The starting design was a 92-residue minibinder directed at an archaeal thiamine pyrophosphate enzyme TPP-binding domain-containing protein.

Starting design: GDDDDDEDEEDFIEELLIAIIIALEHAAKNNNDHDYLVAILGAALSVLRHLDKFDNKEERKEFLKALKEIIKKVKDERMKREMEELMRRFER

Target: MFDEYYDRVHLQGGTTCCPGCGGPLLWRMILDAVGPKTVVYGDGPCAMCAIRNIKLPNFSIHFSFAADGATGIVAALRAKGREDLTVVSSAGDGSIGDISIGKVSAAAERNENMIQICVDNEAYMNTGIQKSGLTPFGAWTTTTPSGKEAMKKDIPLIIAAHKPPYVATASVAYPNDLKAKLRKAKEIKGFKYIHTVIPCPTGWRFDPAKAIEVTKLGVDTWVWPLYEIEAGILKVNSKSEQKPVKEYLDTQGRFRVMSAEQIDFLQKETDTRRKNLLEANGKKLFL

A model of the two together, with the target as the first chain:
């Protein structure tokens, strides 16, 4: 039954995602890396806009069920002796970082055999661009007119504190790194968490044609550093060189509200995090 | 798309849902954690919702009945009430 179904399922073109949205690009990379023997659970409109065009099994009930839905699928596949199928859970930044963080934490504690992906476009984009816990410092949203006052929640490290077998950050601007992390996560048993920042031209206020360029600068300025934590050992994947954060900020209208003081604050915070990550590279992160 | 694809998809969803229900029954008998039981029930309801597109209302009723029977056997009364509330939210 399951094998016959999966032989016929592929990603179709013609998504309803916005021009320059990172969702379709991300999902092409995911399917390339994990293959067609995959069950997808989705949570949230931006996380799902490309999923609606996938002929793989995909399910959701409500915005807040992310890891819980996938947990049930994992249990079912175990009961049927089909742990050869990959379970991918997809949820947005508002779900993972705010509404459903407790469900993700519980799945990590139970070591559920799934890949939990955060599809992070850094705000509640489909309800008018409201701030989420993953909206960057200084970013304009409809609820942060002078720029967000708090730093972005460090969800990858919060999840890593549960000591799951694998945690990684990723970017669609570094596709070989992203696919390598997905392929590794597929082969690791237990709970795997991959946090991927994707561009949203509408919400970030930039020319859609520059989506990859803008996204790459997020990594290259260390605003969004690439790393992985395998069996508790941190490996930094970002280059040690750092571009000034202003080069990233200047590409997007959402940061035009930032004062010089806010820009300097973000540079300092980013420099400190870079230093700390580089010092921890190759070390066991949680005792 | 193709009529064969629709029948294969329906069969897959039904097989998956049956497996989820079996997993829920096993978890309920072994007194698994509250968050785990709620997660499995939520997954069953999520998959069941996708069965609706195949106009199988009698099978939907049978699956809901099976879920309700499992919930009735949950010993912890607080957990049972939470699972019943999730069922009511789904049925609204």
């Amino acid at each position: 039954m399951f094998d016959e179904y999966y032989d016929r399922v592929h990603l179709q073109g013609g998504t309803t995602c916005c021009p320059g949205c990172g969702g379709p690009l991300l999902w092409r990379m995911i399917l390339d890396a994990v293959g067609p023997k995959t069950v997808v659970y989705g949570d949230g409109p931006c996380a799902m806009c490309a999923i609606r065009n996938i002929k793989l099994p995909n399910f959701s009930i409500h915005f807040s069920f992310a890891a819980d839905g996938a947990t049930g699928i994992v249990a079912a596949l175990r009961a049927k002796g089909r742990e050869d199928l990959t379970v991918v859970s997809s949820a947005g930044d508002g779900s993972i970082g705010d509404i459903s963080i407790g469900k993700v934490s519980a799945a990590a504690e139970r070591n559920e055999n799934m890949i939990q992906i955060c599809v992070d476009n850094e705000a509640y984009m489909n309800t008018g661009i409201q701030k989420s816990g993953l909206t960057p410092f200084g970013a304009w949203t409809t609820t942060t007119p002078s720029g967000k006052e708090a730093m972005k929640k460090d969800i990858p490290l919060i999840i890593a504190a549960h000591k799951p077998p694998y945690v990684a950050t990723a970017s669609v601007a570094y596709p070989n790194d992203l696919k390598a992390k997905l392929r590794k996560a597929k082969e690791i048993k237990g709970f795997k968490y991959i946090h991927t920042v994707i561009p949203c031209p509408t919400g970030w206020r930039f020319d859609p044609a520059k989506a990859i360029e803008v996204t790459k600068l997020g990594v290259d300025t260390w605003v969004w550093p690439l790393y992985e934590i395998e069996a508790g050992i941190l490996k930094v994947n970002s280059k040690s060189e750092q571009k000034p954060v202003k080069e990233y900020l200047d590409t997007q209208g959402r940061f035009r509200v930032m004062s010089a003081e806010q820009i300097d604050f973000l540079q300092k915070e980013t420099d400190t995090r870079r230093k700390n990550l580089l010092e921890a590279n190759g070390k066991k992160l949680f005792l | 798309g193709d009529d064969d694809d629709d029948e294969d998809e329906e069969d897959f969803i039904e097989e998956l849902l049956i497996a989820i229900i079996i997993a829920l029954e096993h978890a309920a008998k072994n007194n698994n954690d509250h968050d785990y039981l709620v997660a499995i029930l939520g997954a069953a309801l999520s998959v069941l919702r996708h069965l609706d597109k195949f106009d199988n209302k009698e099978e939907r009723k049978e699956f809901l009945k099976a879920l309700k029977e499992i919930i009735k056997k949950v010993k912890d009364e607080r957990m049972k009430r939470e699972m019943e509330e999730l069922m009511r939210r789904f049925e609204r």

All structures and binding outcomes described here were estimated by computation, and none was measured.

The binder engaged mainly through its first two helices. Helix 1 laid F12 against target F2, Y5 and P57, and I13 and L16 against target F59. Helix 2 crossed the target helix bearing D68, G69, T71 and G72 and reached the loop around target I61, while L86 in helix 4 met target F65. Salt bridges joined binder D8, E15 and D35 to target R8, K80 and R110, respectively. Each trial altered the best design so far, termed the working design.

## Trial 1: D5S+F12V+A23G

With D5S+F12V+A23G, predicted binding fell sharply. Valine lost the hold of F12 on target F2, Y5 and P57, and glycine gave up the contact with target A75; position 5 had no stable partner either way. Removing the aromatic ring was a plausible cause, though it was not tested separately.

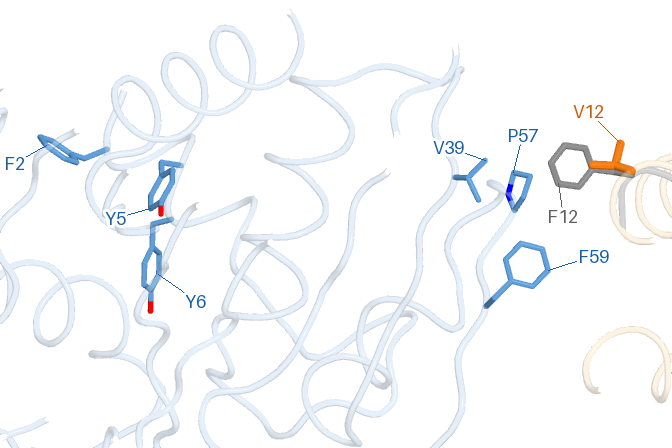
F12V beside target F2, Y5 and P57, with the old side chain gray, the new one orange and target residues blue. Each close-up shows one of several predicted models, with close polar atoms joined by dashes; the text counts only contacts that most of the models share.

## Trial 2: E9Y+S46A

Variant E9Y+S46A was predicted to be an improved binder and became the working design. In helix 1, E9 had rested on target Y5, whereas tyrosine lay against target M1 and P57. In helix 2, alanine surrendered a hydrogen bond to the backbone of target S60 but stayed against I61. Both changes put less polar groups beside nonpolar ones, and either could have helped.

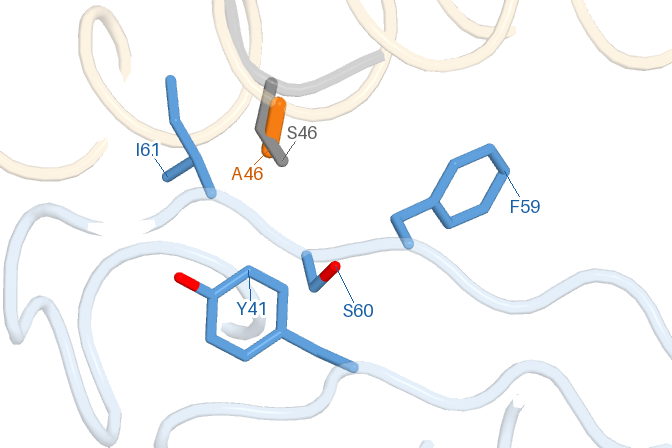
S46A beside target Y41, F59, S60 and I61.

## Trial 3: E15N+L48A+R49K

Under E15N+L48A+R49K, modelled affinity dropped steeply. Neutral asparagine could not keep the salt bridge from E15 to target K80, a likely cost. K49 exchanged packing on target I61 for a hydrogen bond to the backbone of target S60. Position 48 made no lasting target contact, so any effect there was probably on the binder's fold.

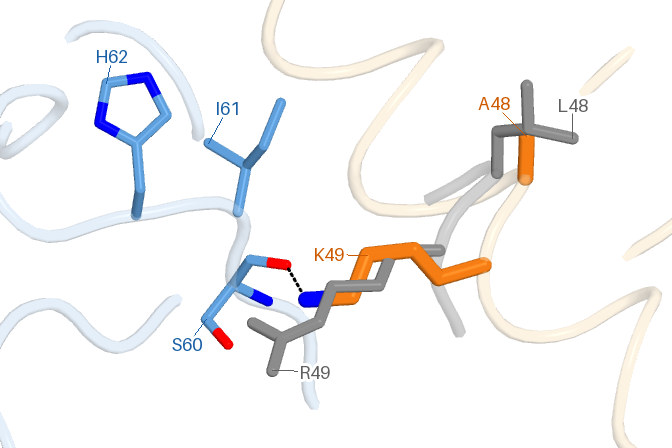
R49K and L48A, shown with target S60, I61 and H62.

## Trial 4: I20S+I40E

Computed binding went down greatly with I20S+I40E. The isoleucines, in helices 1 and 2, had covered target G72 and T71, whereas their replacements only grazed that helix. The salt bridge from binder D35 to target R110 also disappeared. This patch apparently preferred nonpolar bulk to a small hydroxyl or a charge.

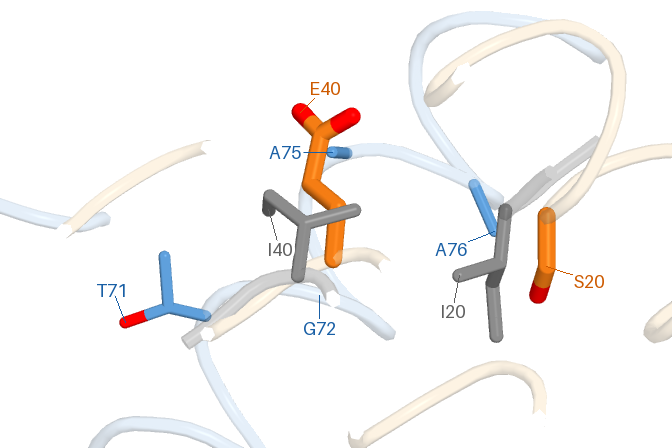
I40E and I20S beside target T71, G72, A75 and A76.

## Trial 5: Y9V

Variant Y9V behaved as a weaker binder in the predictions. Valine still touched target M1 but no longer reached P57. Aromatic rings stack well on proline, and this single change suggested that the tyrosine's reach was useful.

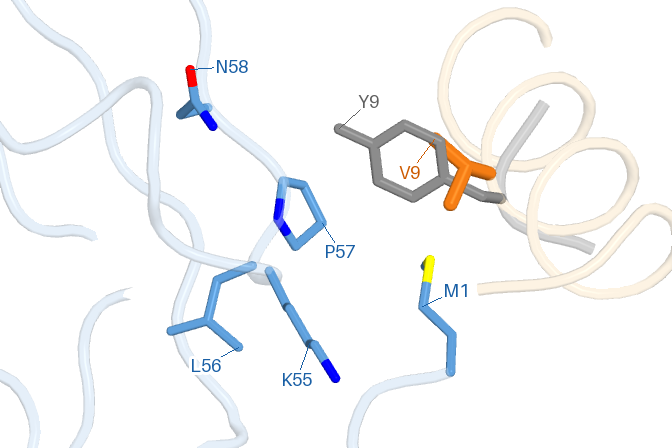
Y9V beside target M1, P57 and N58.

## Trial 6: F12L

Under F12L, predicted affinity declined. Phenylalanine had nestled among target M1, F2, V39, P57 and L85; leucine retained F2 and P57 and added Y5, but lost the others. New salt bridges from binder D5 and D8 did not compensate, implying that the pocket needed the ring's size and shape as well as its hydrophobicity.

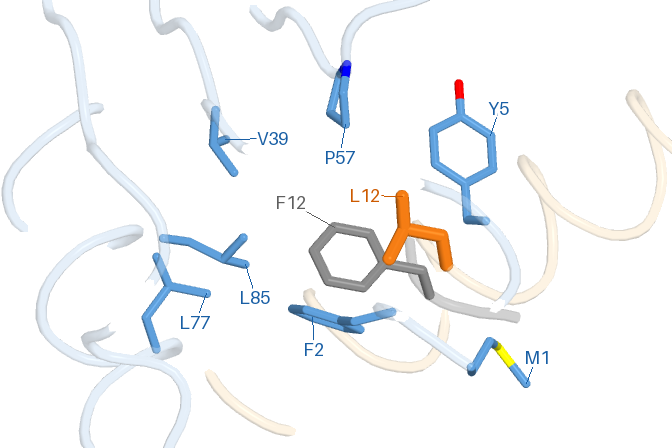
F12L among target M1, F2, Y5, V39, P57 and L85.

## Trial 7: R49K

With R49K, modelled binding stayed about level, and the change was not retained. Both residues leaned on target I61 from helix 2, so the guanidinium group of arginine appeared dispensable.

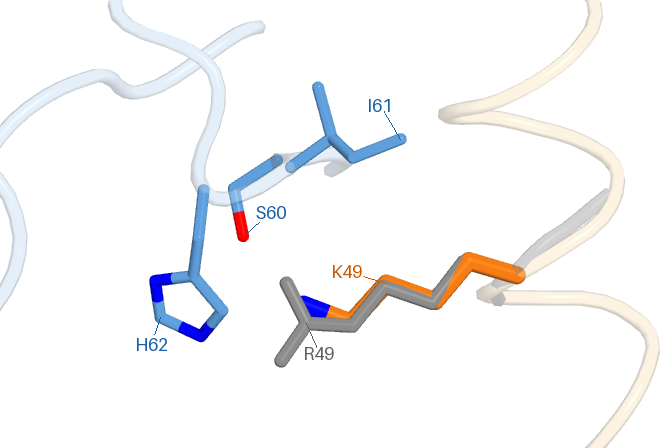
R49K beside target S60, I61 and H62.

## Trial 8: L16Y+I40V

Variant L16Y+I40V was computed to be a poorer binder. Tyrosine kept target L77, reached F2, V39 and P57 and hydrogen-bonded to Y6, but left target F59. Nearby, binder Y9 moved from target M1 and P57 to Y5, perhaps through crowding. The shorter V40 met target G72 instead of T71 and may also have contributed.

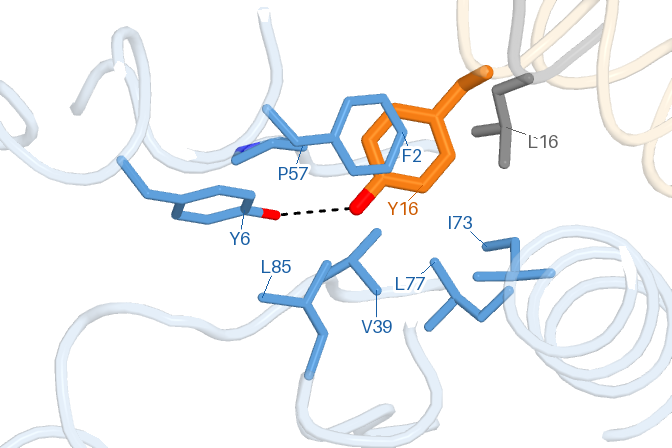
L16Y among target F2, Y6, V39, P57 and L77.

## Trial 9: R49K+R89E

Under R49K+R89E, expected affinity held roughly steady, leaving the working design unchanged. K49 only brushed target S60, I61 and H62. In helix 4, glutamate lay against target F63 as arginine had, suggesting that this contact depended little on charge.

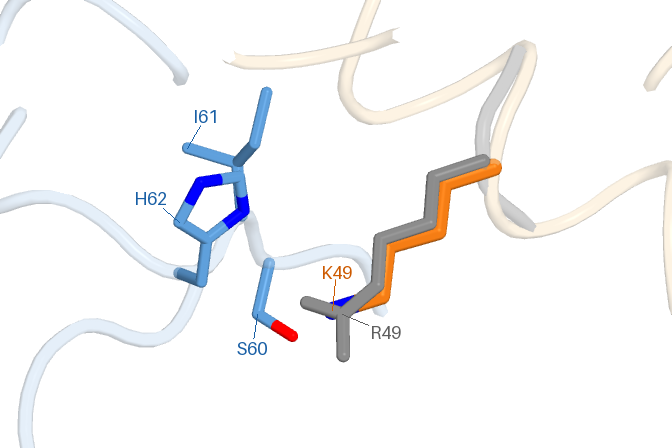
R49K near target S60, I61 and H62.

## Trial 10: G42T

Predicted binding rose with G42T, which was carried forward. Glycine in helix 2 had scarcely reached target F65, whereas threonine settled against both F65 and D68, and binder L45 gained contact with target F63. The added side chain probably filled a gap at the interface.

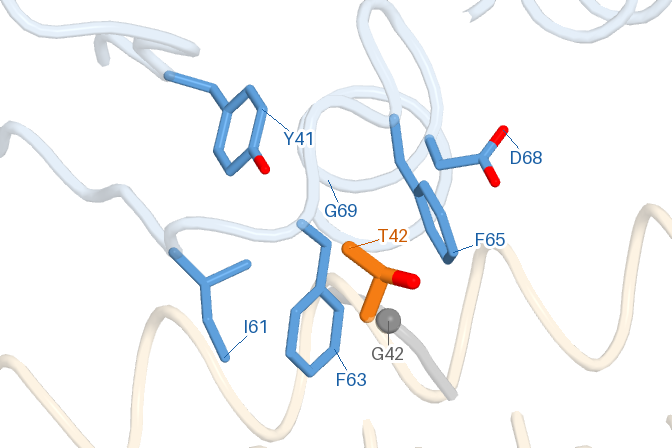
G42T beside target F63, F65 and D68.

## Trial 11: A19I+A39L+L86P

Variant A19I+A39L+L86P was modelled as a severely compromised binder. I19 still met target A76 and K80, and L39 target D68 and T71, although binder T42 lost its contact with D68. Proline abandoned target F63 and F65 and, lacking a backbone amide hydrogen, may have disrupted helix 4. Crowding at the former alanines remained another possible cause.

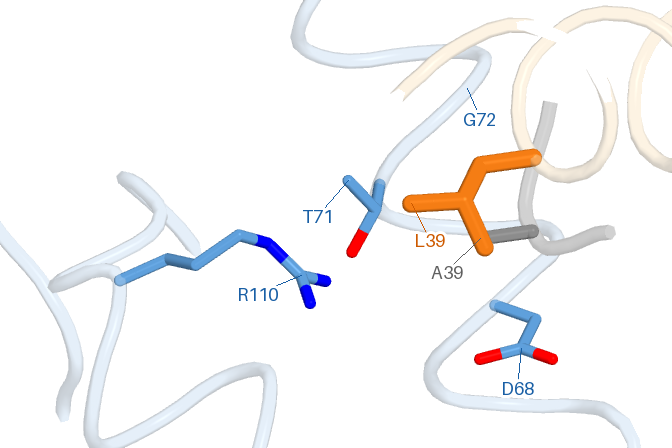
A39L beside target D68, T71, G72 and R110.

## Trial 12: H50K

Under H50K, computed affinity was essentially unchanged, and histidine stayed. Lysine preserved both the packing on target F59 and the hydrogen bond to the backbone of target N58. A further bond to N58 brought no evident benefit, possibly because water competes for such groups.

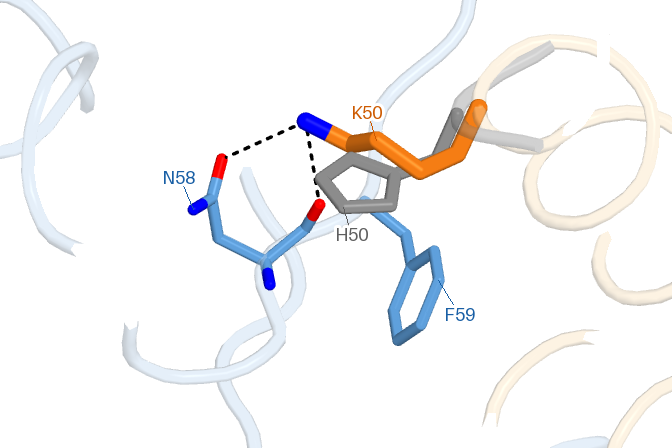
H50K beside target N58 and F59.

## Trial 13: V47Y+H50V+R89Y

With V47Y+H50V+R89Y, predicted binding fell markedly. Y47 kept target F59, extended to Y41 and I73 and hydrogen-bonded to the backbone of G69, but the binder shifted on the target. V50 lost target N58 and F59, and Y89 lost target F63. The bulky ring at 47 may have displaced helix 2, though its effect could not be separated from those losses.

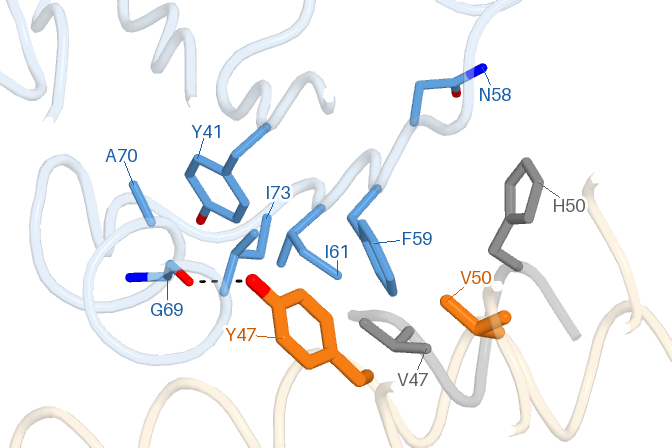
V47Y and H50V among target Y41, N58, F59, G69 and I73.

## Trial 14: D5A+A39Q+L86Q

Variant D5A+A39Q+L86Q was predicted to bind less well. Alanine removed a like-charge pairing with target E4, and Q39 added hydrogen bonds to target T71 and R110, both seemingly favorable. Q86, however, kept target F63 while losing F65. As in trial 11, enlarging position 39 or removing L86 could have been responsible.

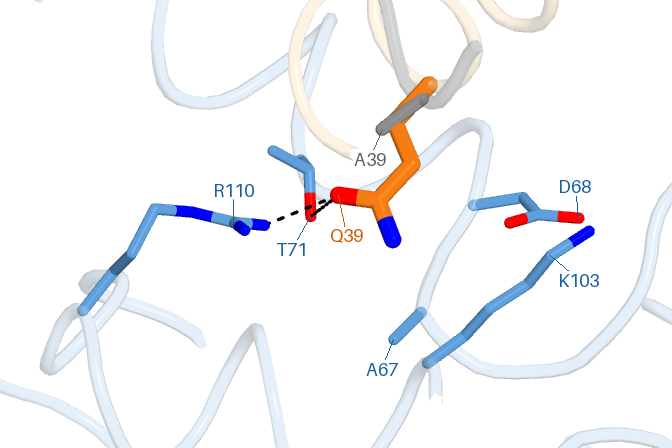
A39Q beside target D68, T71 and R110.

## Trial 15: D8L+A43S+R49K

Under D8L+A43S+R49K, modelled affinity went up, and all three changes entered the working design. D8 had by then only skimmed target M1, whereas leucine lay against target E4, Y5 and R8. S43 stayed against target G72 and added hydrogen bonds to the backbone of target D68, G69, T71 and G72, where glycines leave the main chain accessible to a small hydroxyl. K49 formed a hydrogen bond to target H62. Since R49K alone had been neutral, the other changes were likelier contributors, but neither was isolated.

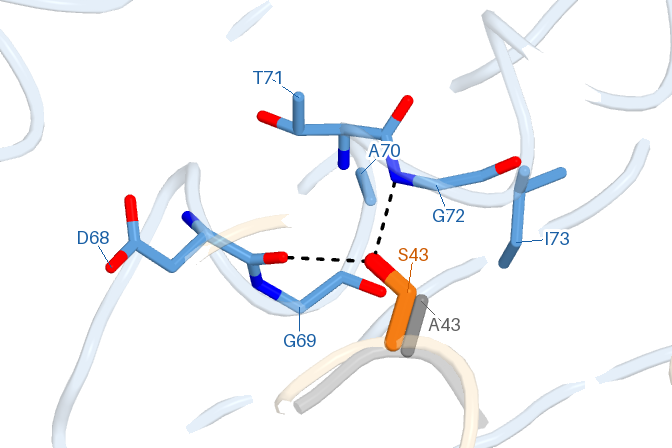
A43S beside target D68, G69, T71 and G72.

## Trial 16: D35V+L45F+V47A

Computed binding decreased with D35V+L45F+V47A, and these helix 2 changes were discarded. V35 lost the salt bridge to target R110, F45 lost the contact with target F63, and A47 kept target F59 but fell short of I73. Each removed an interaction that could have mattered.

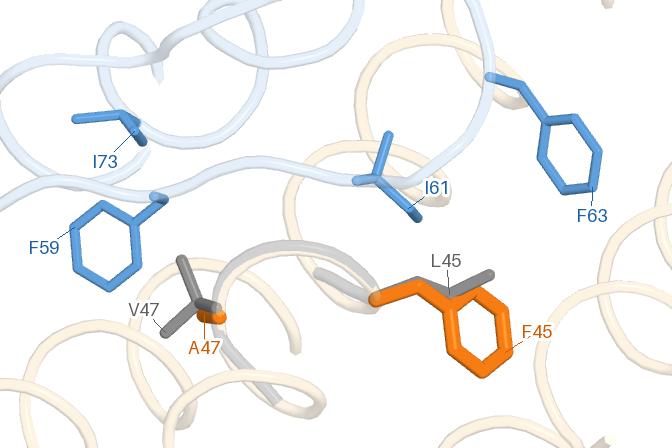
V47A and L45F, shown with target F59, I61, F63 and I73.

## The final design and the target's preferences

The best design came from trial 15 and carried D8L+E9Y+G42T+A43S+S46A+R49K. It was predicted to bind far better than the starting design, with a confidently modelled interface.

Final design: GDDDDDELYEDFIEELLIAIIIALEHAAKNNNDHDYLVAILTSALAVLKHLDKFDNKEERKEFLKALKEIIKKVKDERMKREMEELMRRFER

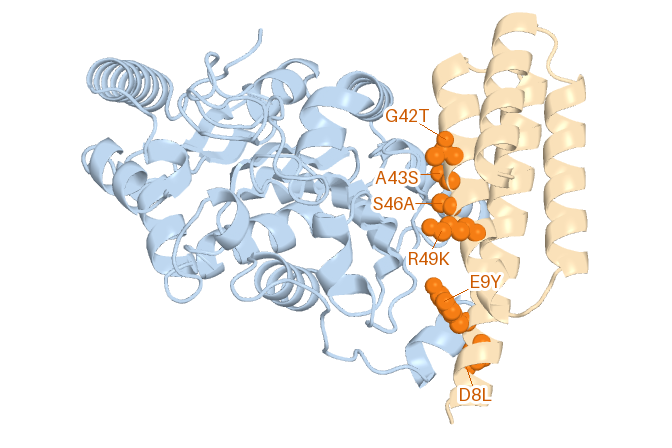
The final complex, with the target pale blue, the binder pale orange and side chains that differ from the start as orange spheres.

The predictions favored aromatic residues at binder positions 9 and 12, facing the target surface around F2, Y5 and P57, and threonine over glycine at 42, against target F65 and D68. Single changes supported these preferences. Combined changes pointed less directly to aliphatic residues at binder positions 8, 16, 20, 40 and 47, small ones at 39, 43 and 46, including a hydroxyl at 43, and leucines at 45 and 86 against the loop bearing target F63 and F65. They also favored keeping binder E15 and D35 opposite target K80 and R110.

Binder positions 49 and 50 tolerated lysine, and 89 glutamate. The predictions argued against shrinking the aromatic anchors, making positions 20 and 40 polar, or placing proline in helix 4. Variants with tyrosine at 16 or 47 also fared worse despite new contacts, so added bulk seemed useful only where it left neighboring interactions intact.